# Shaping a helical minibinder for a thioredoxin family protein

This site on a thioredoxin family protein poses a problem of mixed chemistry. Tryptophans and a largely nonpolar helix lie among lysines, arginines and glutamates, so a binder has to cover greasy surface without stranding charges away from water. The binder here has 74 residues and two helices.

Target sequence: MKKSFLITLIIIGGIVTAYAQDAAPKIYNPAADAKADVKAAVSKAEKEGKHVMLQIGGNWCGWCLRFNKMVTEDKQLDSTLNANYVIYHLNYSKENKNEAVLAGLGYPQRFGFPVFVILDGKGNRLHTQNSAYLEQDKSYSKEKVMEFFKQWSPKALDPKSYTGK

Starting design: QSEGERREEIQDMLMQMSENLEQAQIAYKIVIKILKAMYKASGSSEVKEAINLTKSLLFIAKEMEAVVEAMLRQ

Computed backbone of the complex, before any changes:
Amino acid sequence: MKKSFLITLIIIGGIVTAYAQDAAPKIYNPAADAKADVKAAVSKAEKEGKHVMLQIGGNWCGWCLRFNKMVTEDKQLDSTLNANYVIYHLNYSKENKNEAVLAGLGYPQRFGFPVFVILDGKGNRLHTQNSAYLEQDKSYSKEKVMEFFKQWSPKALDPKSYTGK
Amino acid sequence: QSEGERREEIQDMLMQMSENLEQAQIAYKIVIKILKAMYKASGSSEVKEAINLTKSLLFIAKEMEAVVEAMLRQ
């Protein structure tokens, strides 16, 4: 390998390291008051006729960031998600593990990250979703994610959907 | 040191490894984009080889990240 090619790789490596550090998404806030934010999300969900989806993880979690990227960039997933849910990114990190909030949610962190907790507009816990169920070939399956969004929607749990009327 | 404290320390280490692996993947993807532009401009076989090597590093980082994610499950 020529010296000029090796020097070029070293320079590229230095530039990429700086850009990668600056480009890292910051969708979780370790300093947030998660108890207050969950309460506000529940209140908003009640007003809008939605459920709450708590997306539990952290900025350290590549699977969490890729899930968020997929569901915000795919028009069908984004539309379905926001039509049915108030979304809150609930932080779990070395800086703040939100232990009391997670205890009140039934210790969802035991499933690893990301993990999703569905609340109704009254704050009742409806479901805890292990993200492994949503995986296919070391990525997320759009079909399984869409199925998950629909299965815990307000309409899916409304008895009127099952009366045949 | 209690079992709970030891488990928390291992989990903190796994979270750090997960972050490092995600940062490496971001870096490799950027490197691949730059090298592809250089290849388009030069046709250099050395640049093409660097693309293939960087893609292999990206694949390994993804495989390691999947292992770390599985280890975070309790």

All structures and outcomes below are computed, and none has been checked by experiment. Mutations always refer to the binder, and each mutant is made from, and compared with, the best design so far.

## The middle of helix 1 and the binder's C-terminal end

Problem: What does Q23I, midway along helix 1, do to the starting design?

Solution: It is predicted to be strongly deleterious. Binder Q23 only grazes target A20, and the mutant cannot be placed reliably, so contacts leave the loss unexplained.

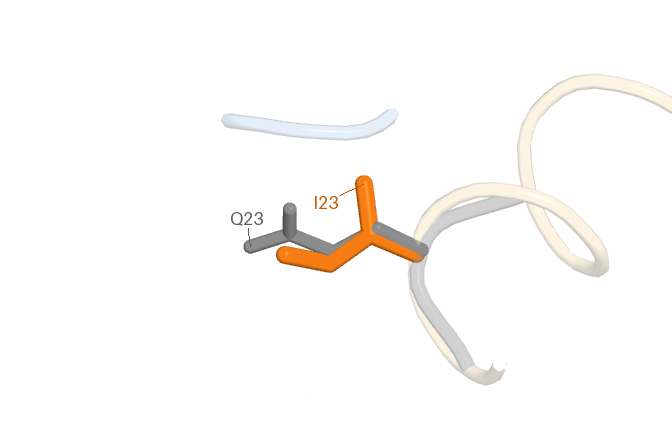
Q23I overlaid on the earlier pose, with the old side chain gray and the new orange; target residues, otherwise blue, are too distant to appear. The close-ups each come from a single predicted structure, whose polar contacts are dashed; the description keeps to bonds found in a majority of the models.

Problem: How do E65Y and R73Q fare together on helix 2?

Solution: The prediction is strongly deleterious. Binder E65 lies against target W63 and pairs with target R66, while binder R73 touches target F111 and pairs with target E135. Both charges disappear, and no dependable pose remains.

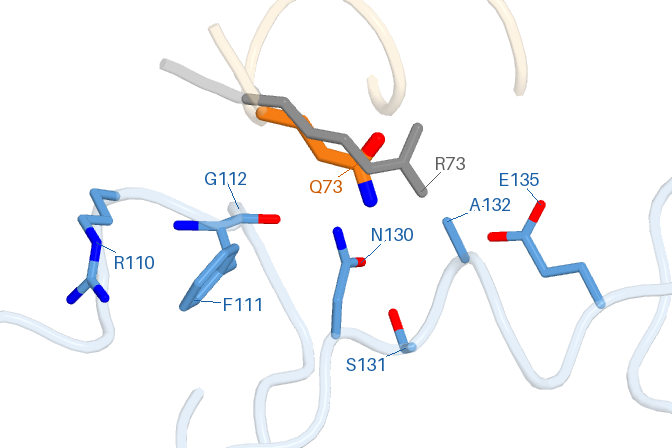
R73Q overlaid on the earlier pose, near target R110, F111 and E135.

Problem: What about R73Q alone?

Solution: This is predicted to be deleterious, though less so than the pair. Its pose is uncertain, but the shorter, uncharged glutamine cannot form a salt bridge with target E135, a plausible cause.

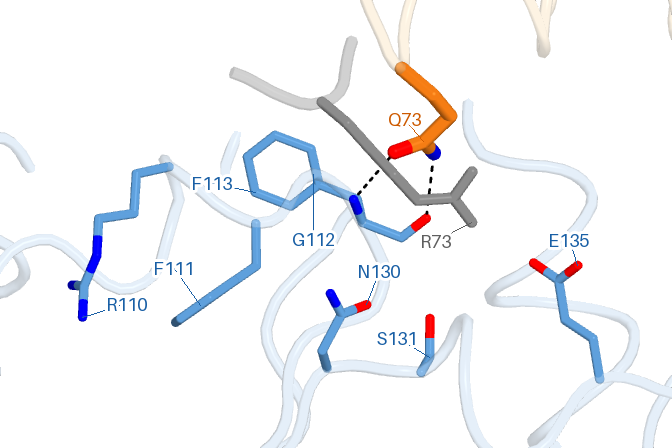
R73Q with target F111, F113 and E135.

Problem: What follows from adding acids to helix 1 and the terminus with Q25D and Q74E?

Solution: The predicted effect is neutral, and neither is kept. Binder Q25's glancing contact with target R66 and binder Q74's contacts with target R110 vanish, suggesting both are dispensable. Target R66 switches partners from binder E22 to E69.

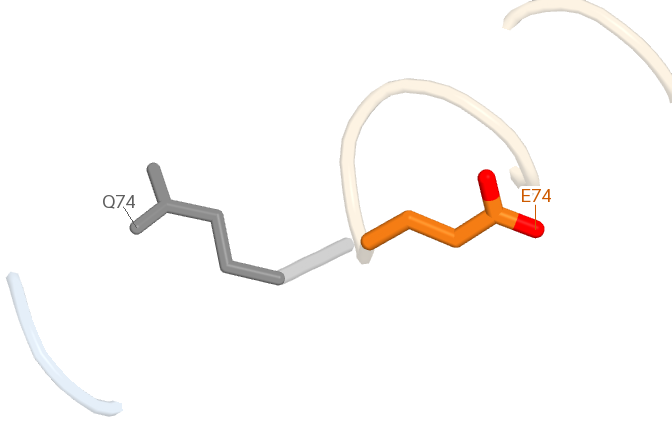
Q74E, with the old binder overlaid on the new pose and no target residue near enough to draw.

## Facing the target's N-terminal helix

Problem: How does the binder respond to the larger side chains of A27V and E46W?

Solution: They are predicted to be strongly deleterious. Binder A27 originally rests on target V16, and binder E46 on target F5. Added bulk may spoil the fit, but the pose is unresolved and neither mutation is tested alone.

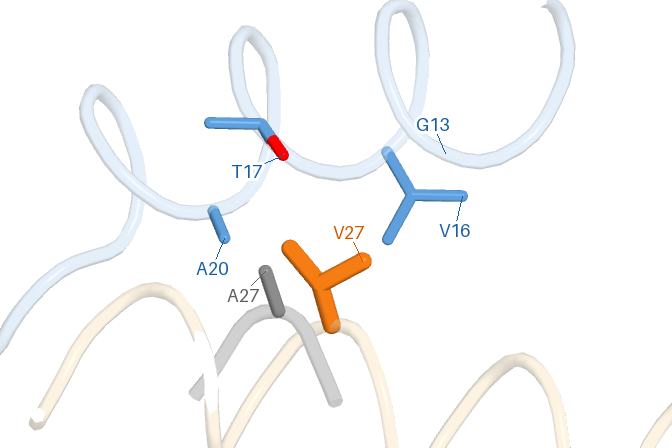
A27V with target G13, V16, T17 and A20.

## Around the target's tryptophans

Problem: What happens when E69V and R73L make the end of helix 2 nonpolar?

Solution: A strongly deleterious effect is predicted, with no trustworthy pose. Binder E69 originally contacts target W63, and leucine cannot reproduce binder R73's salt bridge to target E135. Nearby aromatic rings do not guarantee that greasy replacements will fit.

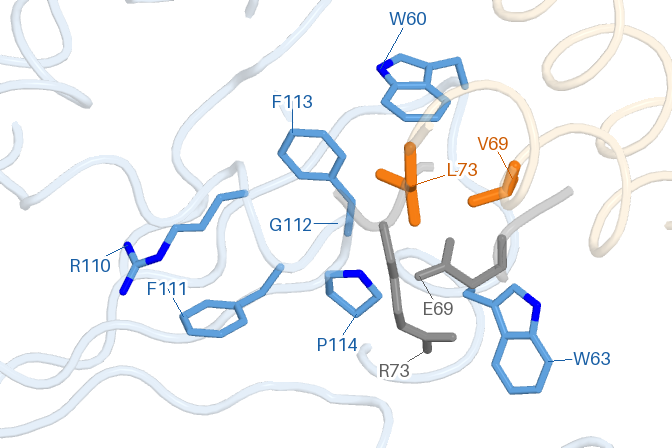
E69V and R73L with target W60, W63 and F111.

Problem: And E69F with Q74D, in the same region?

Solution: This mutant is predicted to be deleterious. Its placement is unclear, leaving the earlier contacts with target W63 and R110 in doubt. Since binder R73 is intact, it appears not to be the only sensitive residue here.

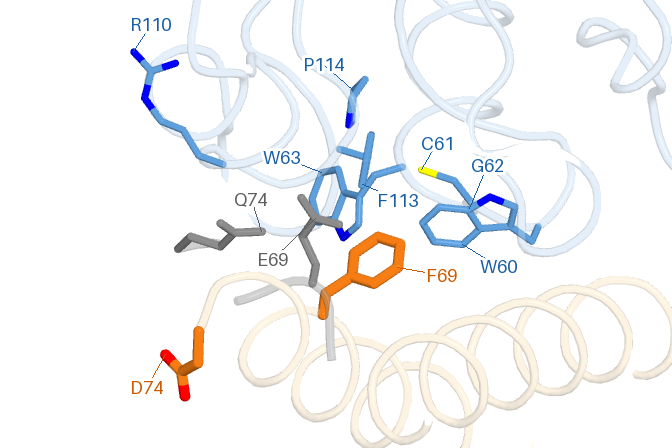
E69F and Q74D with target W60, W63 and R110.

Problem: What do Q16F and E19Q do on helix 1?

Solution: They come out neutral in the prediction and are set aside. Binder F16 loses glutamine's hydrogen bond to target K94. Binder Q19 keeps both the packing and the backbone hydrogen bond with target W60, neither of which requires a charge.

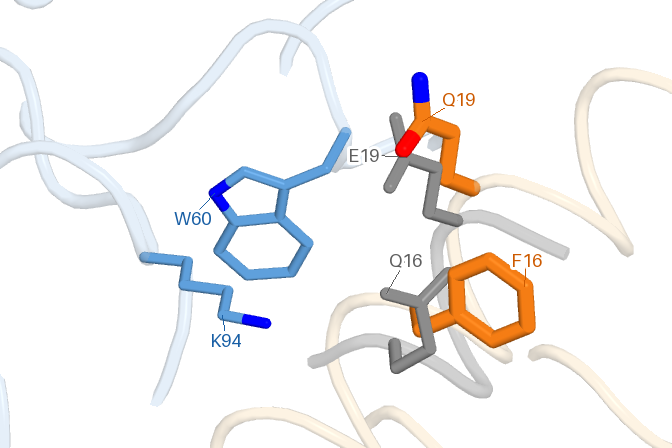
Q16F and E19Q with target W60 and K94.

Problem: How does an aromatic on each helix, Q16W with R73Y, compare?

Solution: The pair is predicted to be strongly deleterious, and no reliable complex emerges. Because the previous mutant tolerates losing the bond to target K94, suspicion falls on the missing charge opposite target E135, although tryptophan's bulk may contribute.

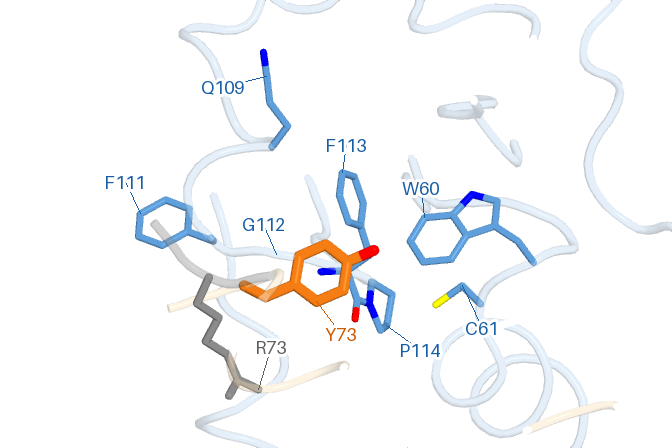
R73Y overlaid on the earlier pose, near target W60, F111 and F113.

Problem: What is the effect of E65M on helix 2?

Solution: It is predicted to be strongly beneficial, giving a new best design so far. Methionine gives up glutamate's contacts with target W63 and R66 and merely brushes target G62, while binder E69 takes over the salt bridge. Thinning the cluster of binder acids around target R66 may help, since new packing does not explain the gain.

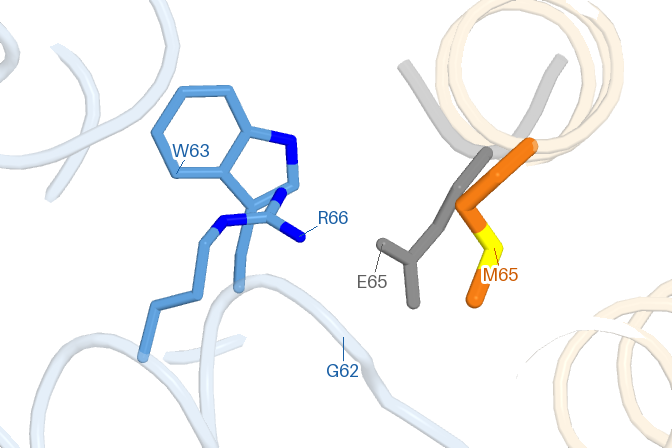
E65M with target G62, W63 and R66.

Problem: With binder M65 in place, what do I34L on helix 1 and R73Y on helix 2 do?

Solution: Their predicted effect is strongly deleterious, and the pose becomes uncertain. Binder I34 only skims target I12 and V16, whereas binder R73 pairs with target E135, making the lost charge the likelier cause.

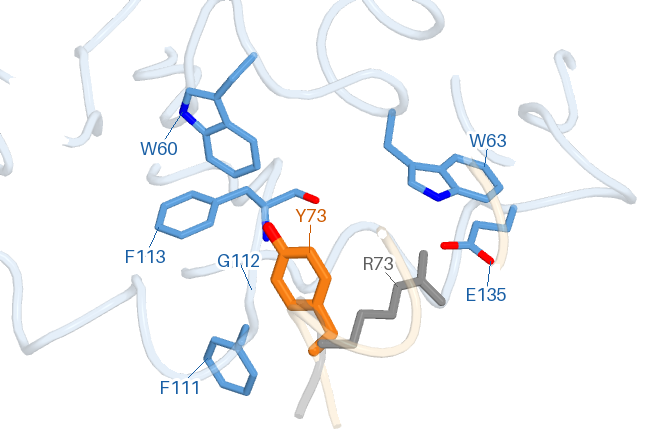
R73Y overlaid on the earlier pose, near target W63, F111 and E135.

## Along the contact face of helix 1

Problem: How does Q23I behave alongside E19Y?

Solution: The combination is predicted to be beneficial, and both mutations are carried forward. Binder Y19 keeps the contact with target W60 and adds target N59. Binder I23 settles against target A24, which glutamine only grazed. Broader packing may explain the gain, but Q23I's earlier result warns that context matters.

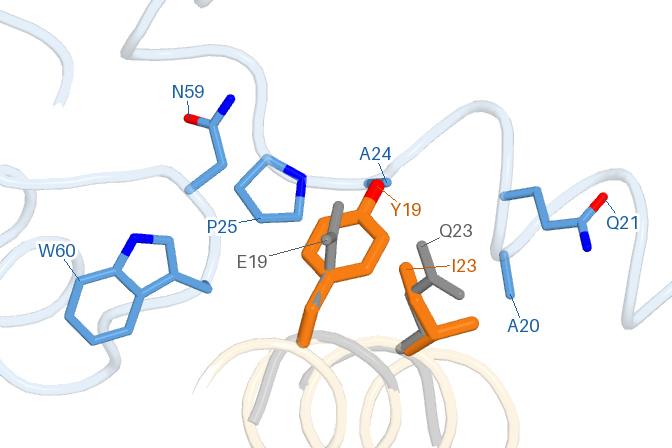
E19Y and Q23I with target A24, N59 and W60.

Problem: What if E22I removes one acid while V31E adds another?

Solution: The prediction is beneficial, and this becomes the best design so far. Binder I22 retains glutamate's contacts with target P25 and L65 and adds target W60, a nonpolar patch that should suit isoleucine. Binder E31 touches target V16 as valine did, and binder M38 and E46 gain contacts with target I12 and F5, respectively. Neither mutation can be credited alone.

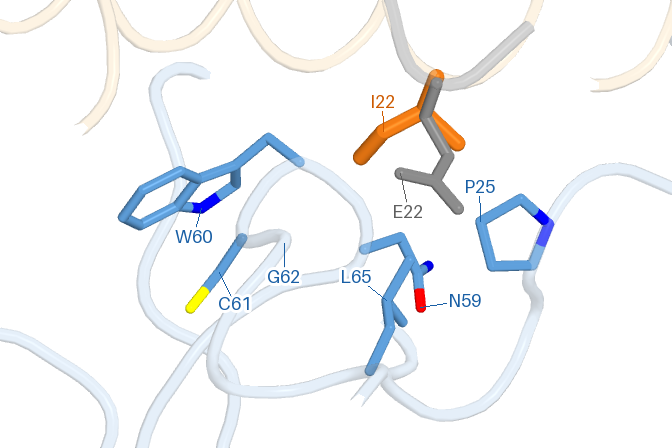
E22I with target P25, W60 and L65.

Problem: What comes of the reversal Y19E, combined with K48Q on helix 2?

Solution: The result is predicted to be neutral, so binder Y19 and K48 stay. Glutamate still meets target W60 but loses target N59, and binder position 48 makes no lasting contact either way. The tyrosine therefore seems nonessential in this background.

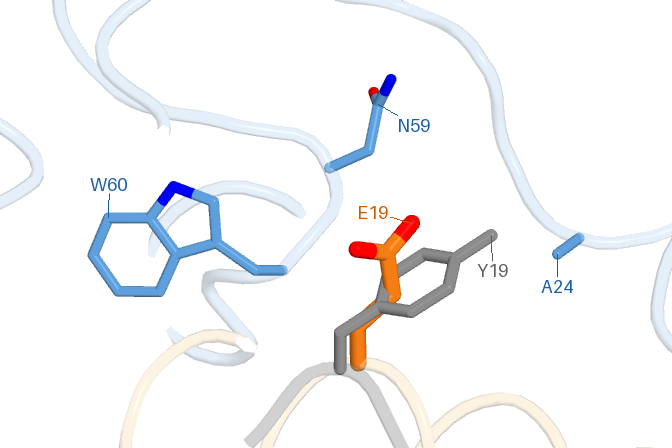
Y19E with target A24, N59 and W60.

## The later turns of both helices

Problem: How do L35F and E69Q fare?

Solution: They are predicted to be deleterious. Binder F35 lies against target L9 and I12, where leucine hardly reached L9. Binder Q69 exchanges contact with target W63 and the salt bridge to target R66 for a hydrogen bond to target G62's backbone. That exchange may outweigh the added packing.

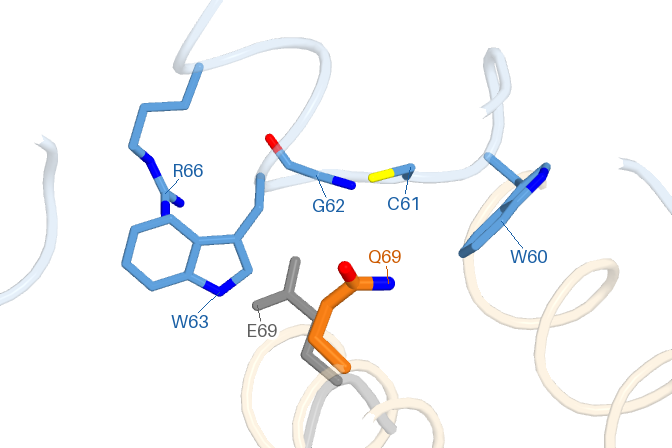
E69Q with target G62, W63 and R66.

Problem: What about replacing two acids through E31R and E69A?

Solution: The predicted outcome is strongly deleterious, with no convincing pose. Alanine cannot pair with target R66, and arginine brings a long, positive side chain to the position facing target V16. Either could contribute.

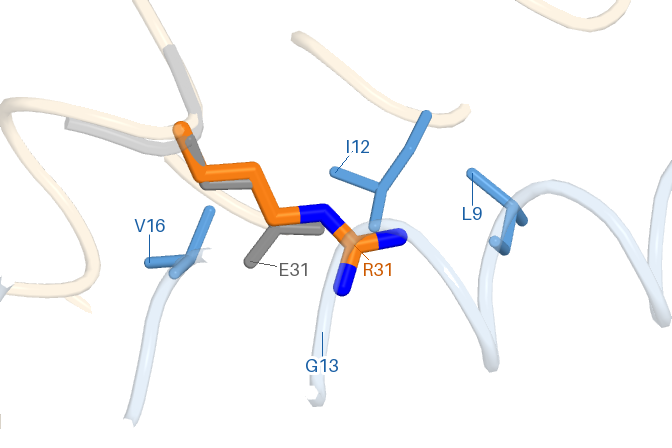
E31R overlaid on the earlier pose, near target L9, I12 and V16.

Problem: What does the aromatic ring of I30Y change?

Solution: It is predicted to be neutral and is not adopted. Binder I30 contacts target V16, Y19 and A20, and tyrosine keeps the first two. Binder I26 also gains contact with target Y19, perhaps compensating.

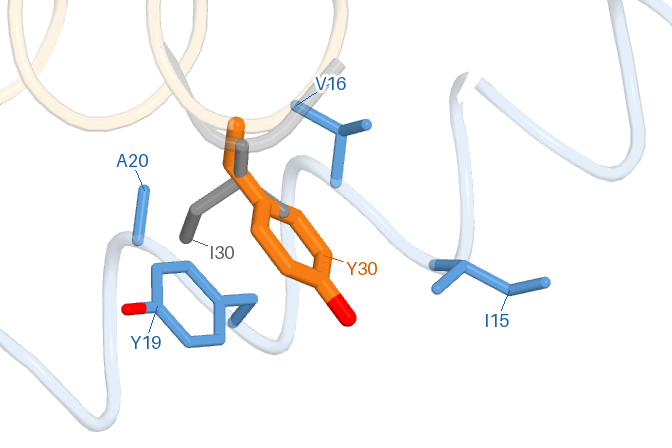
I30Y with target V16, Y19 and A20.

## The whole interface

The best design overall carries E19Y, E22I, Q23I, V31E and E65M. Its interface is modelled with confidence and predicted to be far better than the starting one.

Final design: QSEGERREEIQDMLMQMSYNLIIAQIAYKIEIKILKAMYKASGSSEVKEAINLTKSLLFIAKEMMAVVEAMLRQ

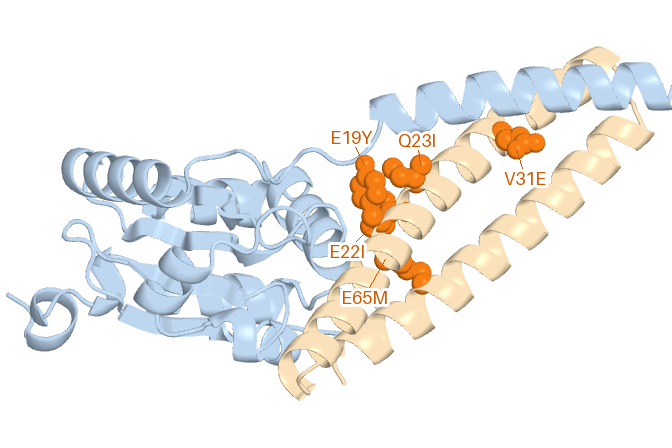
The final complex, with the target pale blue, the binder pale orange and the side chains that differ from the start as orange spheres.

On binder helix 2, the predictions favor two well-placed charges: R73 opposite target E135 and E69 opposite target R66. Every mutant replacing either fares worse, although only R73 is changed alone. Nearby, at binder position 65, uncharged methionine is strongly preferred to glutamate.

On helix 1, they favor nonpolar packing, with binder I22 against target P25, W60 and L65, and binder I23 against target A24, though each helps only as part of a tested pair. Binder position 19 accepts glutamate, glutamine or tyrosine, and position 30 isoleucine or tyrosine. Binder M15 and L72 on target W60, and binder E8 and D12 opposite target K97, appear in both the starting and final models but are untested.

The predictions argue against trading the salt bridges of binder positions 69 and 73 for nonpolar bulk, enlarging positions 27 and 46 together, or introducing Q23I without the mutations that accompany it here.